The target is a RelE/ParE family toxin from a type II toxin-antitoxin system of Myxococcia, and the sequence used may be one domain of the protein. The binding site spans two helices and the neighbouring loops and strands, where charged side chains mingle with hydrophobic ones.

Target sequence: MTRYRILPPAKEELRNASRWYEEQREGLGHVLLDEFEERLGLALEQPQAGTIVGVTARGLPIRRHRLRRFARYSILMFVDEDGTPTVLAFSHSSRDPEHWKDRIR

The binder is an antibody Fv, and its starting sequences are: VH: QVQLVESGPGLVQPSQSLSITCTVSGFSLTDYSVHWVRQSPGKGLEWLGVIYYSGNSFYNAAFISRLSITKDNSKSQVFFKMNSLQPNDTAVYYCDRANEYDDYLDYWGQGTLVTVSA VL: DVLMTQSPLSLPVSLGDQASISCRSSQTSELLRQGFPPEWYLQKPGQSPKLLIYKVSNRAYGVPDRFSGSGSGTDFTLKISRVEAEDLGVYYCFQNSILEDTFGGGTKLEIK

Predicted starting complex, target first:
């Protein structure tokens, strides 16, 4: 009974980011994941928060939720037609701003 | 017809390296991640790692110092290499495709038995 | 690190019995448990494991409706309403998560 969903490419991005920071300093990958969880929780409680950065093919707003300490990372998410909040990306600011477009229908 | 087929050496001597090739068909490695799982009598199923469609790999922490997973998209092959084998590494080794949308392991190879002599 | 604790390890049954298999996740965050829901796999004798249930309660293609999954919090259950001979084998729960993917220890469903 999942209250929200994380798409597989977003899971990969989280794992890659966590490993990268863990390689920089032991424990830092866990700090990233703690902030991801905190930011995601706030986003789920406030579905109108975040900057709209696009729309799905069905016109649903895609909202960006920037991390605080790891400010180059953002959670991109939308609320699907069935009401399910969906994380489609954990995006680093250095990537193509539209790298996630093929993940939505 | 989605299929994954593991090809490995069968018998490995202690402290040697294991190499297994997973040959896939019916899907592209540029679209799907491939996981590795082994099964031993004492431990059941153990997840070992994944190679993502992007080419990045992520490993179980217990294996990270001796495991490498790579691939060749044009040959439809995933390569599993594990160093410093010991007898407790005796297991059936599987490669598995992750579902594109829900990330469950929807297709499994038949497995290849690797025995590390005692 | 996430552990999946499965019980029982062995479940002897008669054909036609109801069977129930439990799995507990050690993941303490409810939010992370919701985003990475557990799955169930069946390995019949001499075969590779096959997906039975994903996202807690969804049956995979071709899985009979006598199989059902449920769960809340850290506790997840697979039920078989009437065990048939083809259901015998080892059942594994599995949790995909951010830092690791983990199988439960397995439950062998076998005839009394």
């Amino acid at each position: 009974m999942t209250r929200y969903r994380i798409l597989p490419p977003a899971k990969e991005e989280l794992r890659n980011a966590s490993r990268w920071y863990e390689e920089q300093r032991e424990g830092l990958g866990h700090v990233l994941l703690d902030e991801f969880e905190e930011r995601l929780g706030l986003a789920l409680e406030q579905p109108q928060a975040g900057t709209i950065v696009g729309v799905t093919a069905r016109g649903l707003p895609i909202r960006r939720h920037r991390l605080r300490r790891f400010a180059r990372y953002s959670i991109l998410m939308f609320v699907d037609e069935d009401g399910t909040p969906t994380v489609l990306a954990f995006s680093h600011s250095s990537r193509d701003p539209e790298h996630w477009k093929d993940r939505i229908r | 017809q989605v299929q994954l087929v593991e090809s490995g050496p069968g018998l490995v001597q202690p402290s040697q390296s294991l190499s297994i090739t997973c040959t896939v068909s019916g899907f592209s490695l540029t679209d799907y991640s491939v996981h590795w799982v082994r099964q031993s009598p004492g431990k059941g199923l153990e997840w070992l790692g994944v190679i993502y469609y992007s080419g990045n790999s992520f490993y179980n922490a217990a294996f990270i110092s001796r495991l490498s997973i790579t691939k060749d998209n044009s040959k439809s092959q995933v390569f599993f290499k594990m160093n410093s084998l010991q007898p407790n590494d005796t297991a059936v080794y599987y490669c598995d495709r992750a579902n594109e949308y829900d990330d469950y392991l929807d297709y499994w190879g038949q497995g290849t038995l690797v025995t590390v002599s005692a | 690190d996430v552990l999946m604790t499965q019980s029982p390890l062995s479940l002897p049954v008669s054909l036609g019995d109801q069977a129930s298999i439990s799995c507990r996740s050690s993941q303490t965050s409810e939010l992370l448990r919701q985003g990475f829901p557990p799955e169930w796999y069946l390995q019949k004798p001499g075969q590779s494991p096959k997906l039975l249930i994903y996202k807690v309660s969804n049956r995979a293609y071709g899985v009979p409706d006598r199989f059902s999954g449920s769960g809340s919090g850290t506790d997840f259950t697979l039920k078989i309403s009437r065990v048939e001979a083809e259901d015998l084998g080892v059942y594994y729960c599995f949790q995909n998560s951010i830092l690791e993917d983990t199988f439960g220890g397995g439950t062998k469903l076998e005839i009394k």

Heavy and light chain residues carry the prefixes H: and L: and are numbered sequentially along each chain, while target residues have no prefix. All structures and binding changes come from computation, not from laboratory measurement. Each mutant is compared with the parent, the best design up to that point.

For H:Y101L, in CDR-H3, the predicted effect is neutral. The tyrosine only grazes P8, and leucine is similarly peripheral to I6 and P8, so there appears to be little contact to lose in this parent.

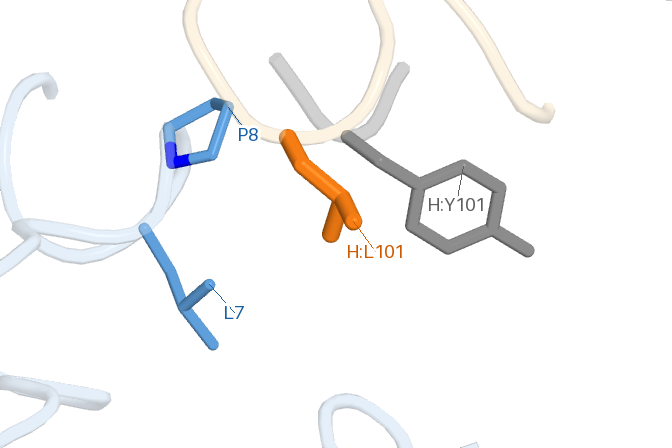
H:Y101L beside L7 and P8, with the old side chain in gray, the new one in orange and target residues in blue. The close-ups each come from a single predicted structure, whose polar contacts are dashed; the text goes by what most predictions agree on, which may be fewer bonds.

The pair H:N56L + L:L31E has a negative predicted effect. In CDR-H2, leucine packs against E12 and N16, which asparagine had only brushed. In CDR-L1, glutamate gives up the leucine's packing against Y4, E37 and L40 and its backbone hydrogen bond to Y4. An acid is a plausible misfit beside E37 and a hydrophobic patch, although either edit could be responsible.

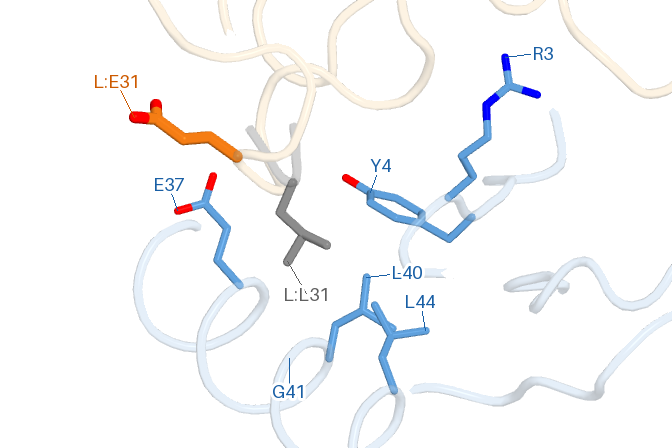
L:L31E with Y4, E37, L40 and nearby target residues.

With H:Y101R + L:E100L, predicted binding is essentially unchanged. The arginine lies against L7 and forms a salt bridge with D80, but also approaches the positive R5, so attraction and repulsion may cancel. The CDR-L3 edit removes only a marginal contact with R15.

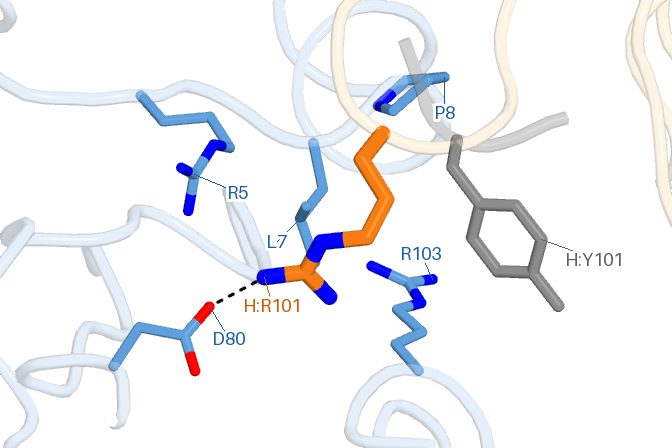
H:Y101R among target residues including R5, L7 and D80.

L:L31V + L:S97Y is neutral in the prediction. Valine preserves the leucine's contacts and adds M1, while tyrosine in CDR-L3 keeps the serine's backbone hydrogen bond to R15.

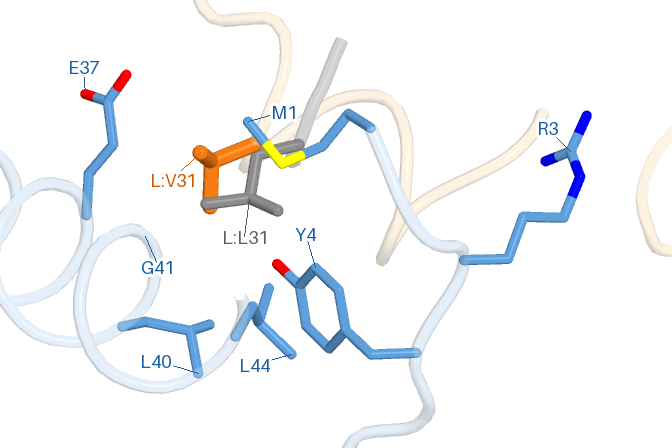
L:L31V with M1, Y4, E37, L40 and their neighbours.

For L:L31V alone, the predicted effect is positive, and this mutant becomes the parent. Valine retains the backbone bond to Y4 and the packing against E37 and L40, but no longer packs on Y4. The contacts do not explain the gain, though a compact hydrophobic side chain may sit more easily here. The comparison with the double mutant suggests that L:S97Y offsets the benefit.

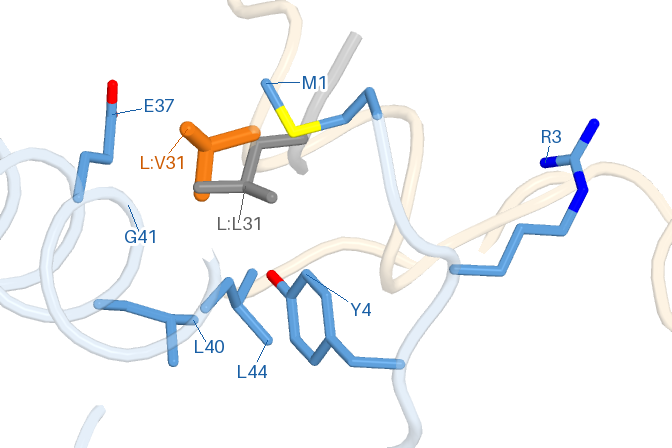
L:L31V near Y4, E37, L40 and G41.

L:S97F gives a negative predicted effect. The serine's backbone hydrogen bonds to K11 and R15 disappear, leaving phenylalanine in only faint contact with R15. Together with the tyrosine result, this suggests that the loop accommodates a small residue better than a ring.

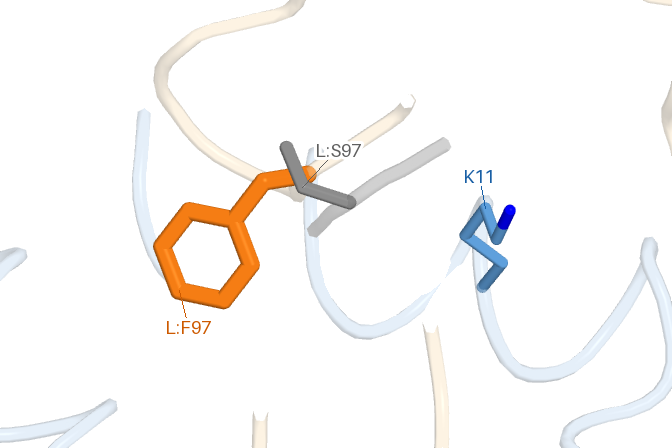
L:S97F beside K11.

The predicted effect of H:F58L, in CDR-H2, is strongly negative. Phenylalanine rests across R15, N16 and R19, whereas leucine reaches only R15, and the salt bridge from H:D102 to R5 is also lost. Arginine offers a flat guanidinium group and a long aliphatic stem, which an aromatic face probably covers better than a branched side chain.

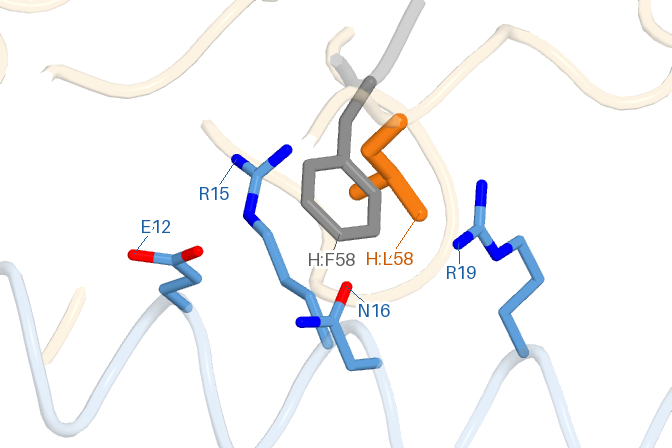
H:F58L facing E12, R15, N16 and R19.

Combining H:Y52S + L:N96T has a large negative predicted effect. The CDR-H2 tyrosine packs against E12 and R15 and hydrogen-bonds to R15, while serine offers just a hydrogen bond to E12. Threonine in CDR-L3 loses the asparagine's bond to K11. Both edits strip contacts from the same helix, and their shares of the loss cannot be separated.

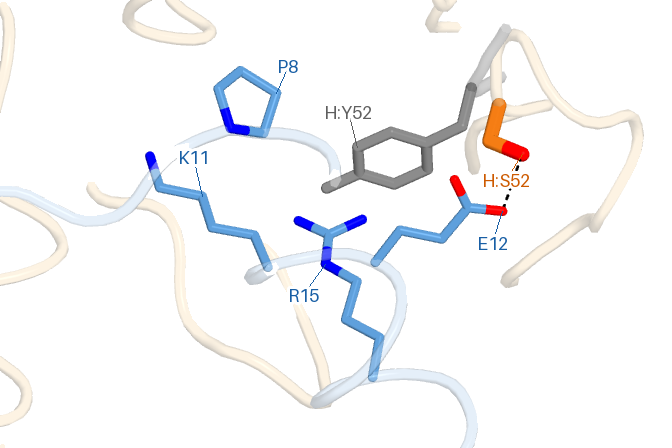
H:Y52S with P8, K11, E12 and R15.

For H:Y52W, the predicted effect is negative. Tryptophan lies against P8, K11 and E12, but neither packs on R15 nor hydrogen-bonds to it. Since serine also loses R15, the position seems to need tyrosine's particular combination of ring and hydroxyl.

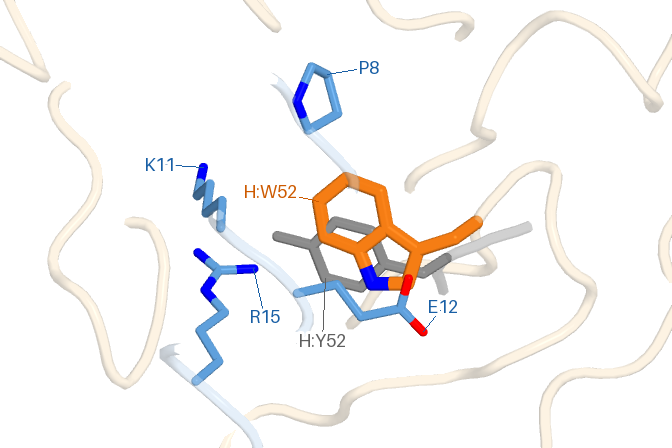
H:Y52W against P8, K11, E12 and R15.

H:Y101M is negative in its predicted effect. In the current parent the tyrosine is modelled against R5, L7 and R105, and methionine keeps only the first two. The earlier neutral replacements were made when this ring was hardly engaged, which may account for the difference, although several contacts elsewhere also shift.

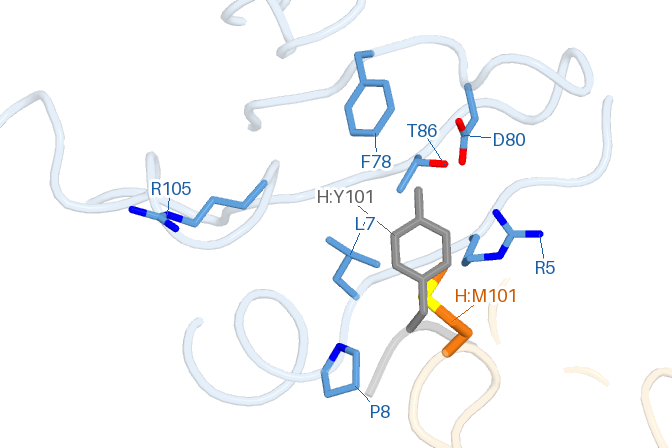
H:Y101M with R5, L7, R105 and surrounding target residues.

With L:L32H, in CDR-L1, the predicted effect is positive, and the edit is carried forward. Both residues pack against E37, and the only other change is that L:I98 loses contact with L14. A polar ring may suit an acidic neighbour better than leucine does, but no new contact accounts for the improvement.

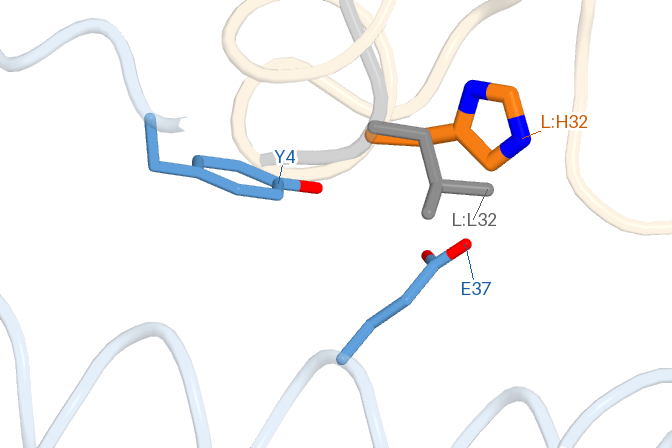
L:L32H near Y4 and E37.

H:Y53A leaves predicted binding about the same. This CDR-H2 ring packs only against P9, and alanine makes no lasting contact. Nearby, H:N56 trades hydrogen bonds to N16 and R19 for one to E12. The P9 contact appears dispensable, but the parent keeps its tyrosine.

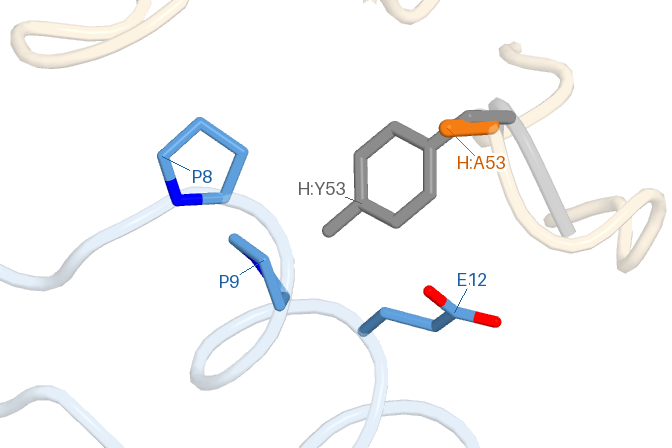
H:Y53A beside P8, P9 and E12.

The edits L:N58D + L:D101E together have a positive predicted effect and define the new parent. In CDR-L2, an asparagine with no stable target contact becomes an aspartate paired with R3. In CDR-L3, the longer glutamate keeps the salt bridge to R15 but drops the one to K11. CDR-L1 also shifts, with L:V31 losing its backbone bond to Y4. The new charge pair is an appealing explanation, but neither edit is tested alone.

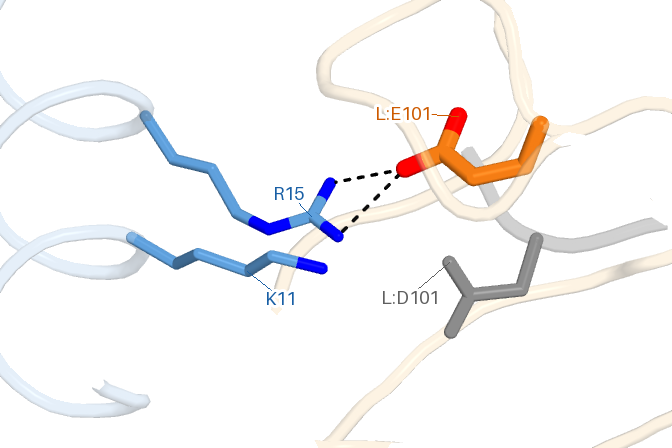
L:D101E with K11 and R15.

For H:F58D + H:D102E, the predicted effect is strongly negative. Aspartate replaces the ring's packing across E12, R15, N16 and R19 with salt bridges to both arginines. The CDR-H3 glutamate still pairs with R5 but comes close to the acidic D82. Either edit may contribute, and the added salt bridges do not rescue the mutant.

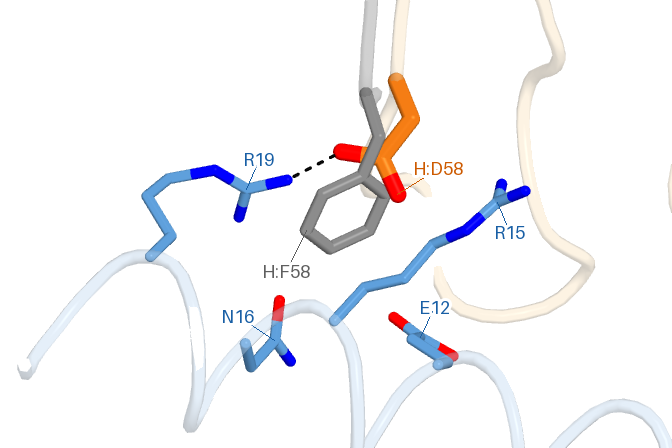
H:F58D opposite E12, R15, N16 and R19.

H:F58Q produces a large negative predicted effect. Glutamine hydrogen-bonds to N16 and R19 but packs only against R15, and the neighbouring H:Y52, H:N56 and H:S57 each lose a contact. Aliphatic, acidic and amide replacements all fare poorly, which suggests that the broad ring both covers the helix and steadies CDR-H2.

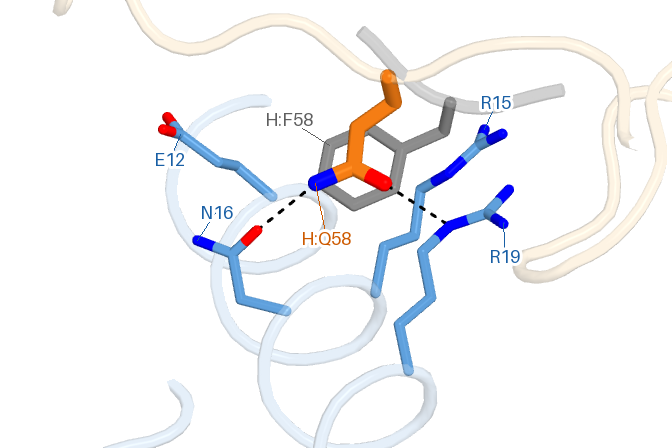
H:F58Q alongside E12, R15, N16 and R19.

With H:N56I, the predicted effect is negative. The parent's asparagine hydrogen-bonds to E12, N16 and R19, whereas isoleucine merely skims the first two. An amide can both donate and accept hydrogen bonds, which probably suits this polar patch, and the earlier mutant carrying leucine here is consistent with that reading.

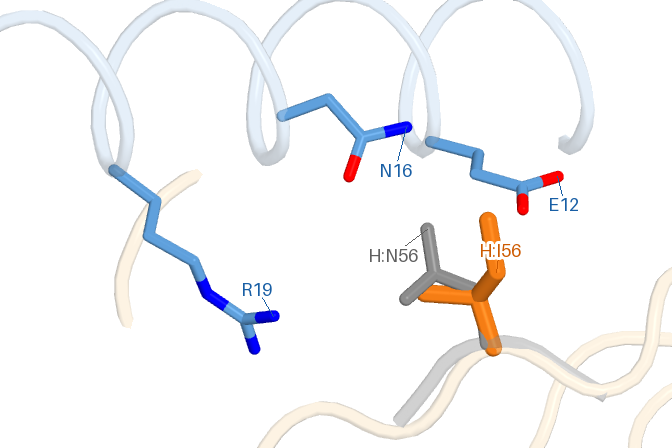
H:N56I near E12, N16 and R19.

The best design carries L:L31V + L:L32H + L:N58D + L:D101E and leaves the heavy chain unchanged. Its interface is confidently modelled, and its predicted binding is far better than that of the starting design.

Best design: VH: QVQLVESGPGLVQPSQSLSITCTVSGFSLTDYSVHWVRQSPGKGLEWLGVIYYSGNSFYNAAFISRLSITKDNSKSQVFFKMNSLQPNDTAVYYCDRANEYDDYLDYWGQGTLVTVSA VL: DVLMTQSPLSLPVSLGDQASISCRSSQTSEVHRQGFPPEWYLQKPGQSPKLLIYKVSDRAYGVPDRFSGSGSGTDFTLKISRVEAEDLGVYYCFQNSILEETFGGGTKLEIK

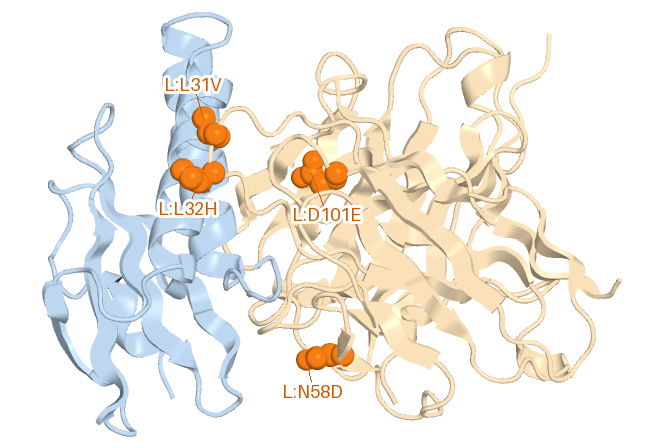
The whole final complex, with the target in pale blue, the binder in pale orange and side chains that differ from the start as orange spheres.

The predictions favor, above all, aromatic coverage of the helix face formed by E12, R15, N16 and R19, with phenylalanine at H:58, tyrosine at H:52 and a hydrogen-bonding amide at H:56. They also favor keeping tyrosine at H:101 once it lies against R5, L7 and R105. Around this core, the best model pairs H:D102, H:D103, L:D58 and L:E101 with R5, K11, R3 and R15 respectively, and places L:I98 and L:L99 against a hydrophobic patch around L33, although these contacts are not tested individually. Near E37 and E38, the preferred residues are a compact valine at L:31 and histidine at L:32. The changes to avoid are replacing the H:58 ring, even for new salt bridges or hydrogen bonds, losing the hold of H:52 on R15, making H:56 hydrophobic, putting a ring at L:97 and, less certainly, placing an acid at L:31.